A minibinder for a Paenibacillus HTH hxlR-type protein

The target was an HTH hxlR-type domain-containing protein from Paenibacillus.

Target sequence: MLTSDTEKLFTAYRIIGTKWIIHILCTLSQGPKKFSEIYGCVPSISEAILSKRLKDLQNDNLVNRTGLTHSIQNMYELTPKGAALAAFIPCLMDWFTENMN

Starting binder sequence: SESQRALYRYLRLAEREYRRKAKAGKLSDSTRRRIRRLLRLGRELIDEGSEKNEFAVYVIIAFIFKMTLDDDSPESLREFLEEEEEEEQ

The two are predicted to dock like this:
Amino acid sequence: MLTSDTEKLFTAYRIIGTKWIIHILCTLSQGPKKFSEIYGCVPSISEAILSKRLKDLQNDNLVNRTGLTHSIQNMYELTPKGAALAAFIPCLMDWFTENMN
Amino acid sequence: SESQRALYRYLRLAEREYRRKAKAGKLSDSTRRRIRRLLRLGRELIDEGSEKNEFAVYVIIAFIFKMTLDDDSPESLREFLEEEEEEEQ
């Protein structure tokens, strides 16, 4: 039976199992970035997939899109929840580096 | 608090699975080192009690399960958690 706490665990499980999510969060931990800047920093991602990942991160309240209806810049930044997660980026990247090769 | 209790419960379940796999010789040295670091960090974050850290702790727990469960699908995690709930009753 799923509880509210179990749901939070499964949300976390889904997010870390989604390709490129950690790279996107690491990129945004440096400060707000345009879509094109994120695209340039995340290897091998397509623009269509990056767009979907950023929308998923917004829906999970990890990323905010700055600029309103007609922002040409498509600026993205971490929410407080996203920033708290990103505080462990060095630990996560160390794991990621070791497990990549 | 109630939130801290839930986080500790899940962290303990992840630690138990880690110990089973480590005892069985199924984890590399680097993976064991990483999981021990994550367990320590998770405990520290729960002890701090900040609401902002709750999701980060669930991510830590999720990483440990991803590294220890034979099948890392969401269904495998669900099955594991259901078995642990039955043992508690």

Nothing was measured in a laboratory: every structure and every effect on binding was a computed prediction.

With R34Q and V57I, the first step, the binder was predicted to bind much as before. On its second helix, Arg34 had lain against the target's Asp94 and Trp95, hydrogen-bonded to the Asp94 backbone and formed a salt bridge with Glu98. Glutamine only grazed these residues, which suggested that the polar links contributed little. Binder position 57 made no lasting contact either way. The starting sequence remained the working design.

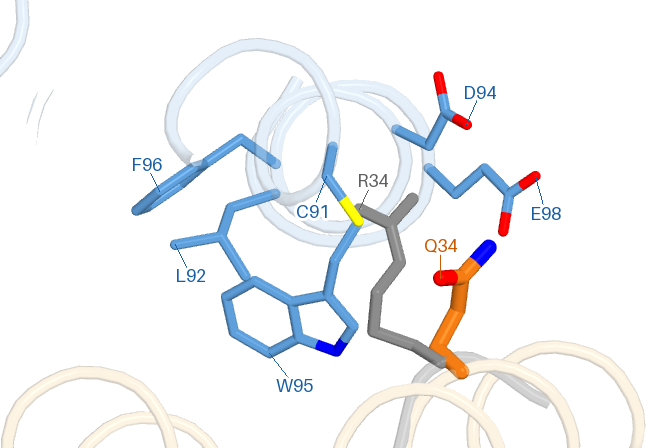
R34Q is shown near target Asp94, Trp95 and Glu98, with the old side chain gray, the new one orange and target residues blue. Here and below, any dashes link polar atoms that lie close in one sampled model; the text follows the consensus of the predictions, so the two can differ.

In the Y10F and V59A variant, the predicted hold on the target was stronger. Phe10, on the binder's first helix, gave up tyrosine's hydrogen bond to target Thr6 but packed against Asp5, Thr6 and Leu9. On the third helix, valine had pressed on target Ala12 and Leu85, which alanine only brushed. The smaller side chain may have let the helix settle better, though neither edit was tested alone. Both entered the working design.

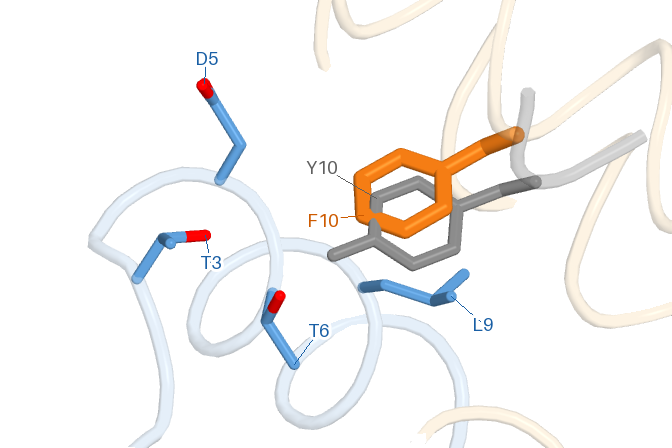
Y10F is shown beside target Asp5, Thr6 and Leu9.

The next step changed the binder by F10S and A56L, and a large impairment of binding was predicted. Serine kept none of the ring's contacts with target Asp5, Thr6 and Leu9. On the third helix, Ala56 had rested on target Ala84, whereas leucine met Phe88. Lost packing, crowding or both could have been responsible. Neither edit was kept.

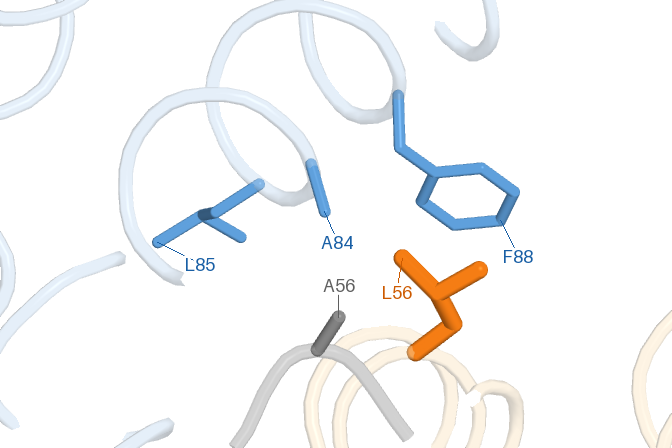
A56L is shown with target Ala84, Leu85 and Phe88.

Bearing A6E and P74G, the binder was expected to bind with about the same strength. Glu6 touched target Asp5 as alanine had, although it brought like charges together. On the fourth helix, glycine largely gave up proline's contact with target Phe10. Both sites appeared tolerant of these changes, and the working design stood.

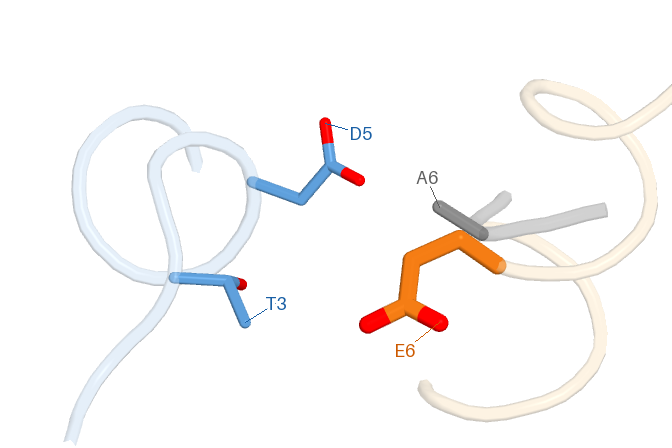
A6E is shown near target Thr3 and Asp5.

With R37Y and P74E, the model had the binder holding the target more avidly. On the second helix, tyrosine packed against target Cys91, which arginine by then hardly reached. Glu74 preserved the contact with target Phe10 and added a salt bridge to Arg14. Closer packing and complementary charge were both plausible contributors, and the pair was carried forward.

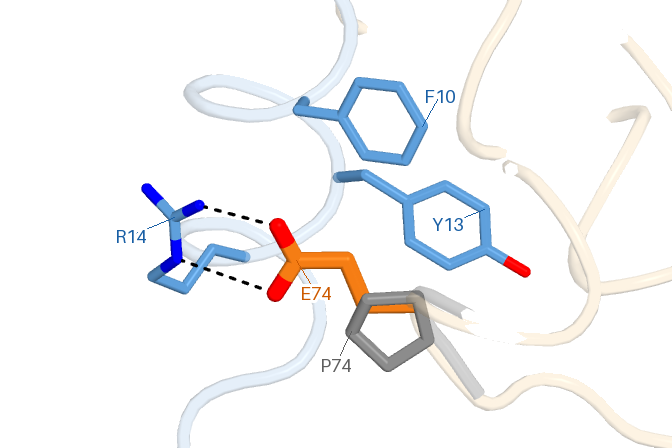
P74E is shown with target Phe10, Tyr13 and Arg14.

In the Y58D and I60L variant, the computed hold was far weaker. On the third helix, Tyr58 had covered target Asp5, Lys8 and Leu9 and hydrogen-bonded to Asp5, while Ile60 had leaned on Phe88. The variant could not be placed reliably on the target, so its contacts were unknown. Replacing a broad ring with a short acid beside Asp5 was a reasonable suspect, but no more. Both edits were dropped.

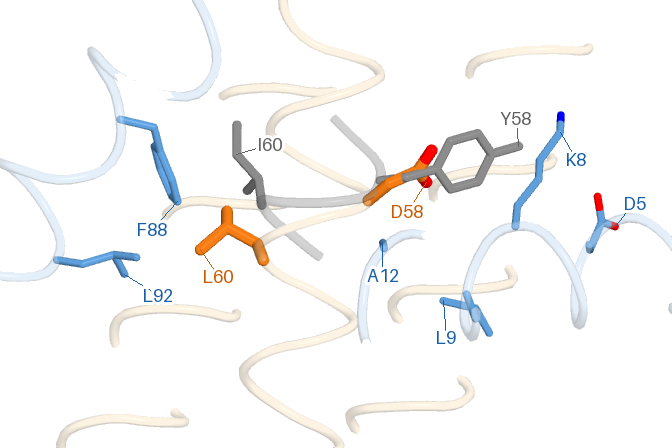
Y58D and I60L are shown with target Asp5, Lys8, Leu9 and Phe88.

The binder was next changed by I60V and K66E, and the predicted result was impairment. Valine still met target Phe88. Further along the third helix, Lys66 had lain across target Tyr13 and Ile16, but glutamate reached only Tyr13. Its shorter, negatively charged side chain may have suited this nonpolar surface less well. The working design was unchanged.

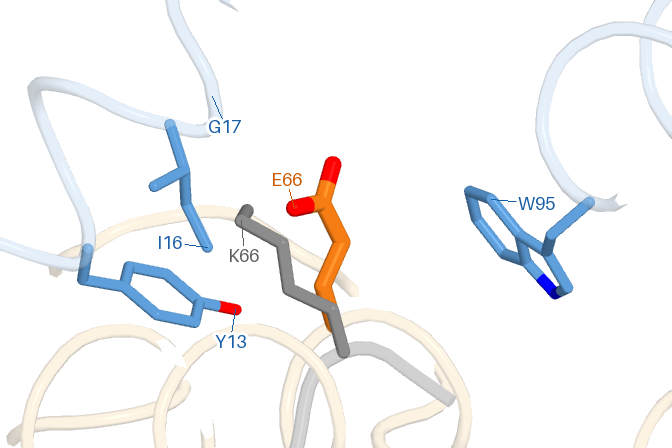
K66E is shown near target Tyr13 and Ile16.

Bearing R34L and D72P, the binder was predicted to bind more strongly. In the working design, Arg34 packed only on target Trp95, whereas leucine engaged Cys91 and Leu92 as well, a good match for a hydrophobic patch. Pro72, in a binder loop, retained the backbone hydrogen bond to target Tyr13 and may have stiffened the loop. Their shares could not be separated, and both joined the working design.

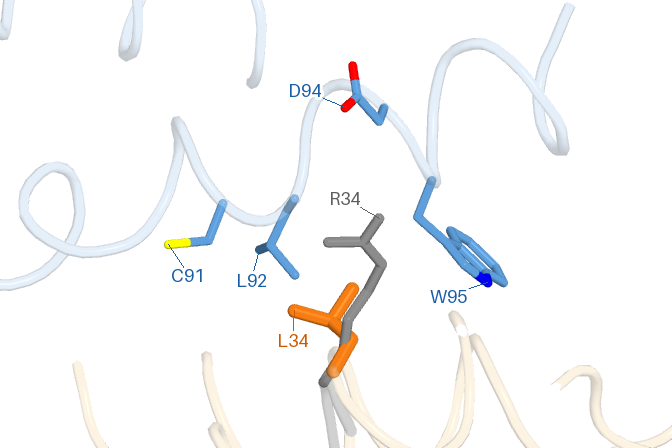
R34L is shown against target Cys91, Leu92 and Trp95.

With L41I and K66R, the binder was expected to bind about as avidly as before. On the second helix, isoleucine took over leucine's contact with target Phe88. Lys66 had by then been touching only target Tyr13, while arginine also reached Ile16 and hydrogen-bonded to the Tyr13 backbone. Binder Ala62, however, lost touch with target Ala12. Neither edit was adopted.

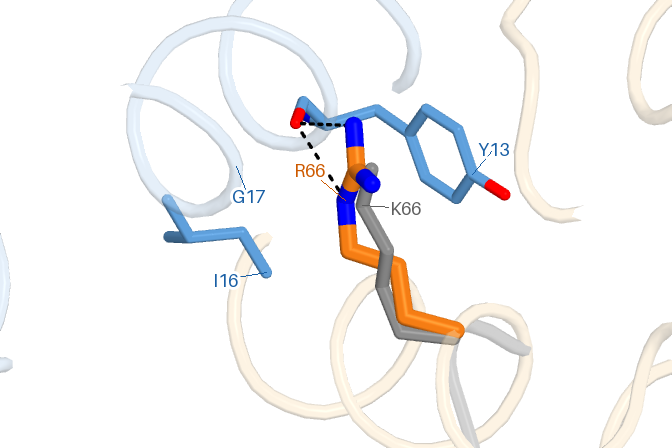
K66R is shown with target Tyr13, Ile16 and Gly17.

In the L13R and K66R variant, the modelled hold was essentially unchanged. Position 13, on the binder's first helix, made no steady contact as either residue. Arg66 again bonded to the backbone of target Tyr13, and it lay along Tyr13, Ile16 and Gly17. Arginine thus seemed an acceptable replacement for lysine, with no evident benefit from its extra reach. The working design stood.

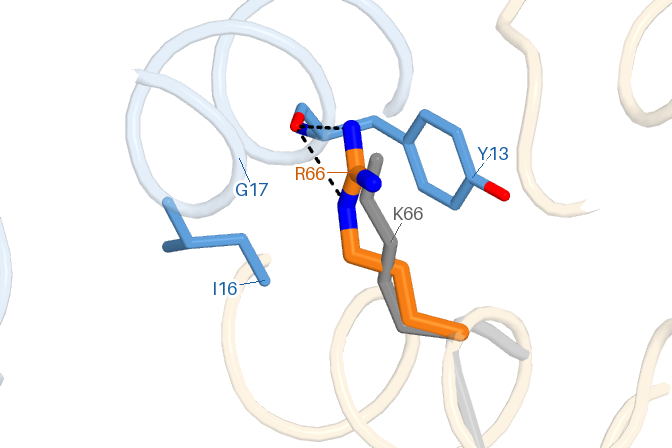
K66R, from the variant with L13R, is shown beside target Tyr13, Ile16 and Gly17.

A further step changed the binder by A59L and E74K, with severe impairment predicted. Leucine pressed on target Ala12 and Leu85, where alanine had scarcely touched. Lys74 stayed on target Phe10 but lost the salt bridge to Arg14. Binder Thr31 and Leu34 also slipped from target Trp95 and Leu92, respectively. Bulk at position 59 may have displaced the binder, and the reversed charge may have added to the cost. Both edits were discarded.

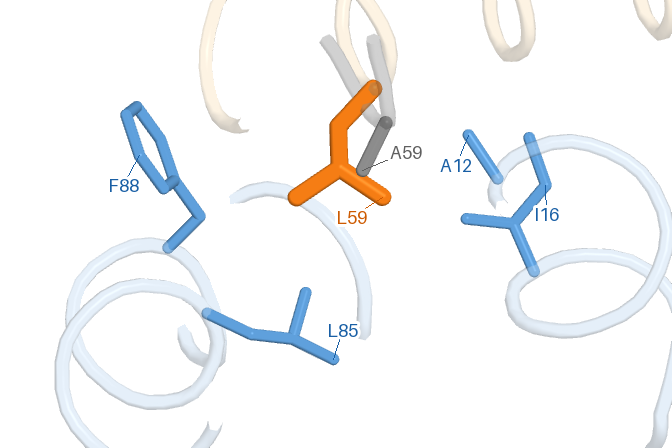
A59L is shown among target Ala12, Ile16, Leu85 and Phe88.

Bearing L34Q and I60R, the binder was computed to bind far less strongly. Glutamine kept leucine's contact with target Trp95 but not those with Cys91 and Leu92. Arg60 still met target Phe88, while binder Leu41 lost contact with that ring. Both edits put polar groups on a hydrophobic face, a likely reason for the decline. Neither was retained.

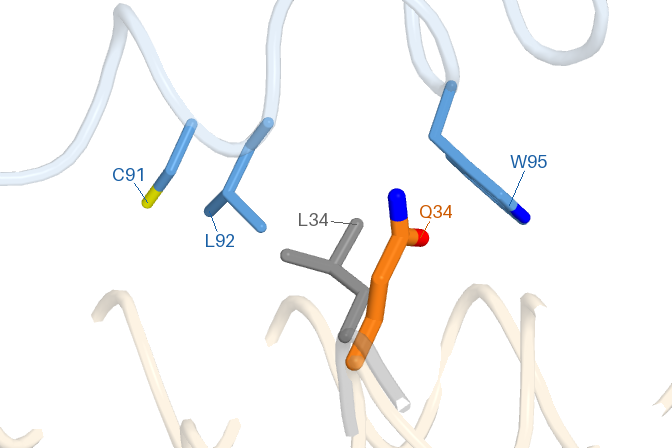
L34Q is shown with target Cys91, Leu92 and Trp95.

With F10M and F63L, the binder was predicted to bind less avidly. Methionine preserved the contacts with target Asp5, Thr6 and Leu9. On the third helix, Phe63 had filled a hydrophobic site lined by target Ile16, Ile22, Phe88, Ile89, Leu92 and Phe96. Leucine fell short of Ile22, Phe88 and Ile89, making incomplete filling the likelier explanation. The working design was left as it was.

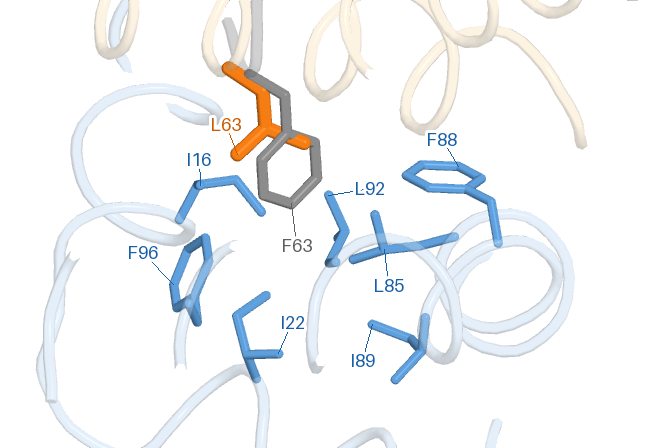
F63L is shown among target Ile16, Ile22, Phe88, Ile89, Leu92 and Phe96.

In the F10I and Y58W variant, the predicted hold was about the same. Isoleucine only skimmed target Thr6 and Leu9, where phenylalanine had packed. Tryptophan covered target Asp5, Lys8 and Leu9 as tyrosine had, without the hydrogen bond to Asp5. Aromatic coverage at position 58 therefore seemed to matter more than that bond, and the ring at binder position 10 was replaceable in this pairing. The edits were not taken up.

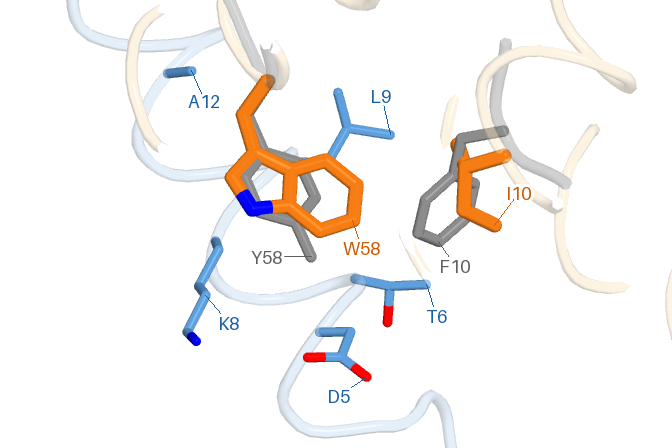
Y58W and F10I are shown with target Asp5, Thr6, Lys8 and Leu9.

The binder was then changed by A56G and E74N, and the model indicated a large impairment. Glycine withdrew from target Ala84, and neighbouring binder Phe55 lost target Ile15. Asn74 touched target Phe10 and Arg14 but could form no salt bridge. Because earlier designs had managed without that bridge, loosening of the third helix by glycine may also have contributed. Both edits were dropped.

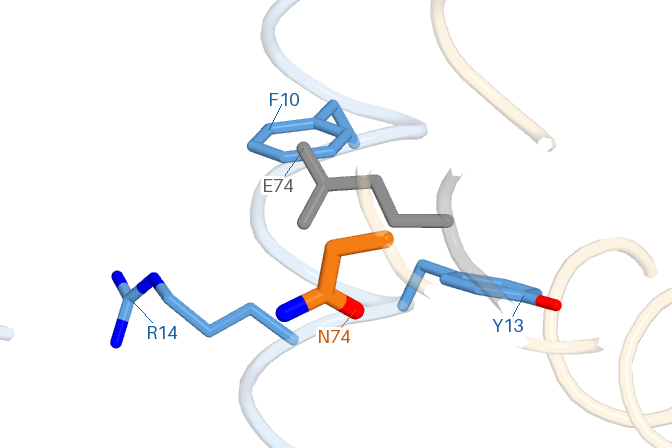
E74N is shown beside target Phe10, Tyr13 and Arg14.

Bearing I60V and L77A, the binder was expected to bind with little change in strength. Valine again kept target Phe88. On the fourth helix, alanine retained leucine's contacts with target Phe10 and Tyr13 but lost Leu9, while binder Arg78 gained a salt bridge to target Glu7, perhaps in compensation. The tolerance of valine here pointed to K66E as the probable cause of the earlier decline. Neither edit was kept.

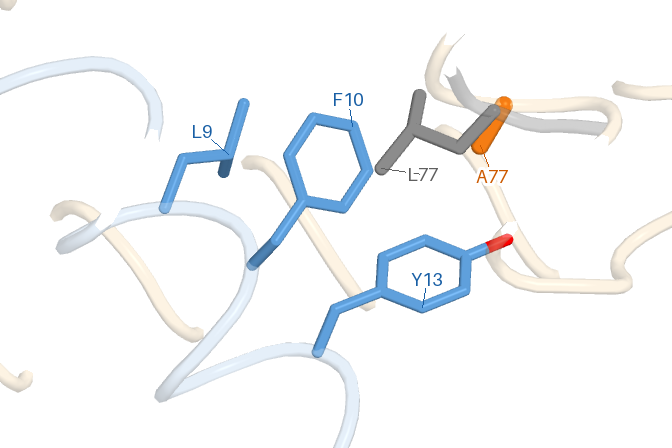
L77A is shown with target Leu9, Phe10 and Tyr13.

The best design overall carried Y10F, R34L, R37Y, V59A, D72P and P74E. It was predicted to bind far better than the starting sequence, with a confidently modelled interface.

Final binder sequence: SESQRALYRFLRLAEREYRRKAKAGKLSDSTRRLIRYLLRLGRELIDEGSEKNEFAVYAIIAFIFKMTLDDPSEESLREFLEEEEEEEQ

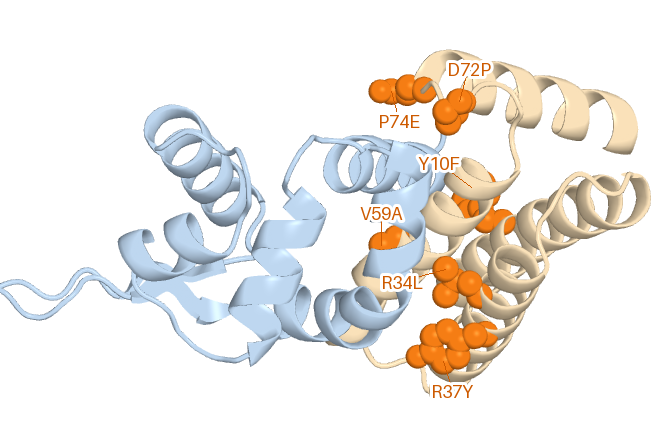
The final complex is shown with the target pale blue, the binder pale orange and side chains that differ from the start as orange spheres.

Although edits always came in pairs, the predictions broadly favored a close hydrophobic fit centred on the binder's third helix. They favored phenylalanine at 63 in the site around target Ile16 and Leu92, an aromatic ring at 58 over target Leu9, and isoleucine or valine at 60 against target Phe88. Alanine suited positions 56 and 59. Binder Phe55, never varied, lay across target Ala12, Ile15 and Leu85.

Around this core, the predictions favored leucine at binder position 34 against target Cys91, Leu92 and Trp95, a nonpolar residue at 10, lysine or arginine at 66, and glutamate at 74 opposite target Arg14. Tyr37 and Pro72 arrived in improving pairs, but their own value was unresolved, and Tyr37 had no steady target contact in the final model. The changes to avoid, on the same computed evidence, were bulk at 56 or 59, glycine at 56, a smaller side chain at 63, acids at 58 or 66, serine at 10, the loss of Glu74's charge, and polar replacements for Leu34 or Ile60.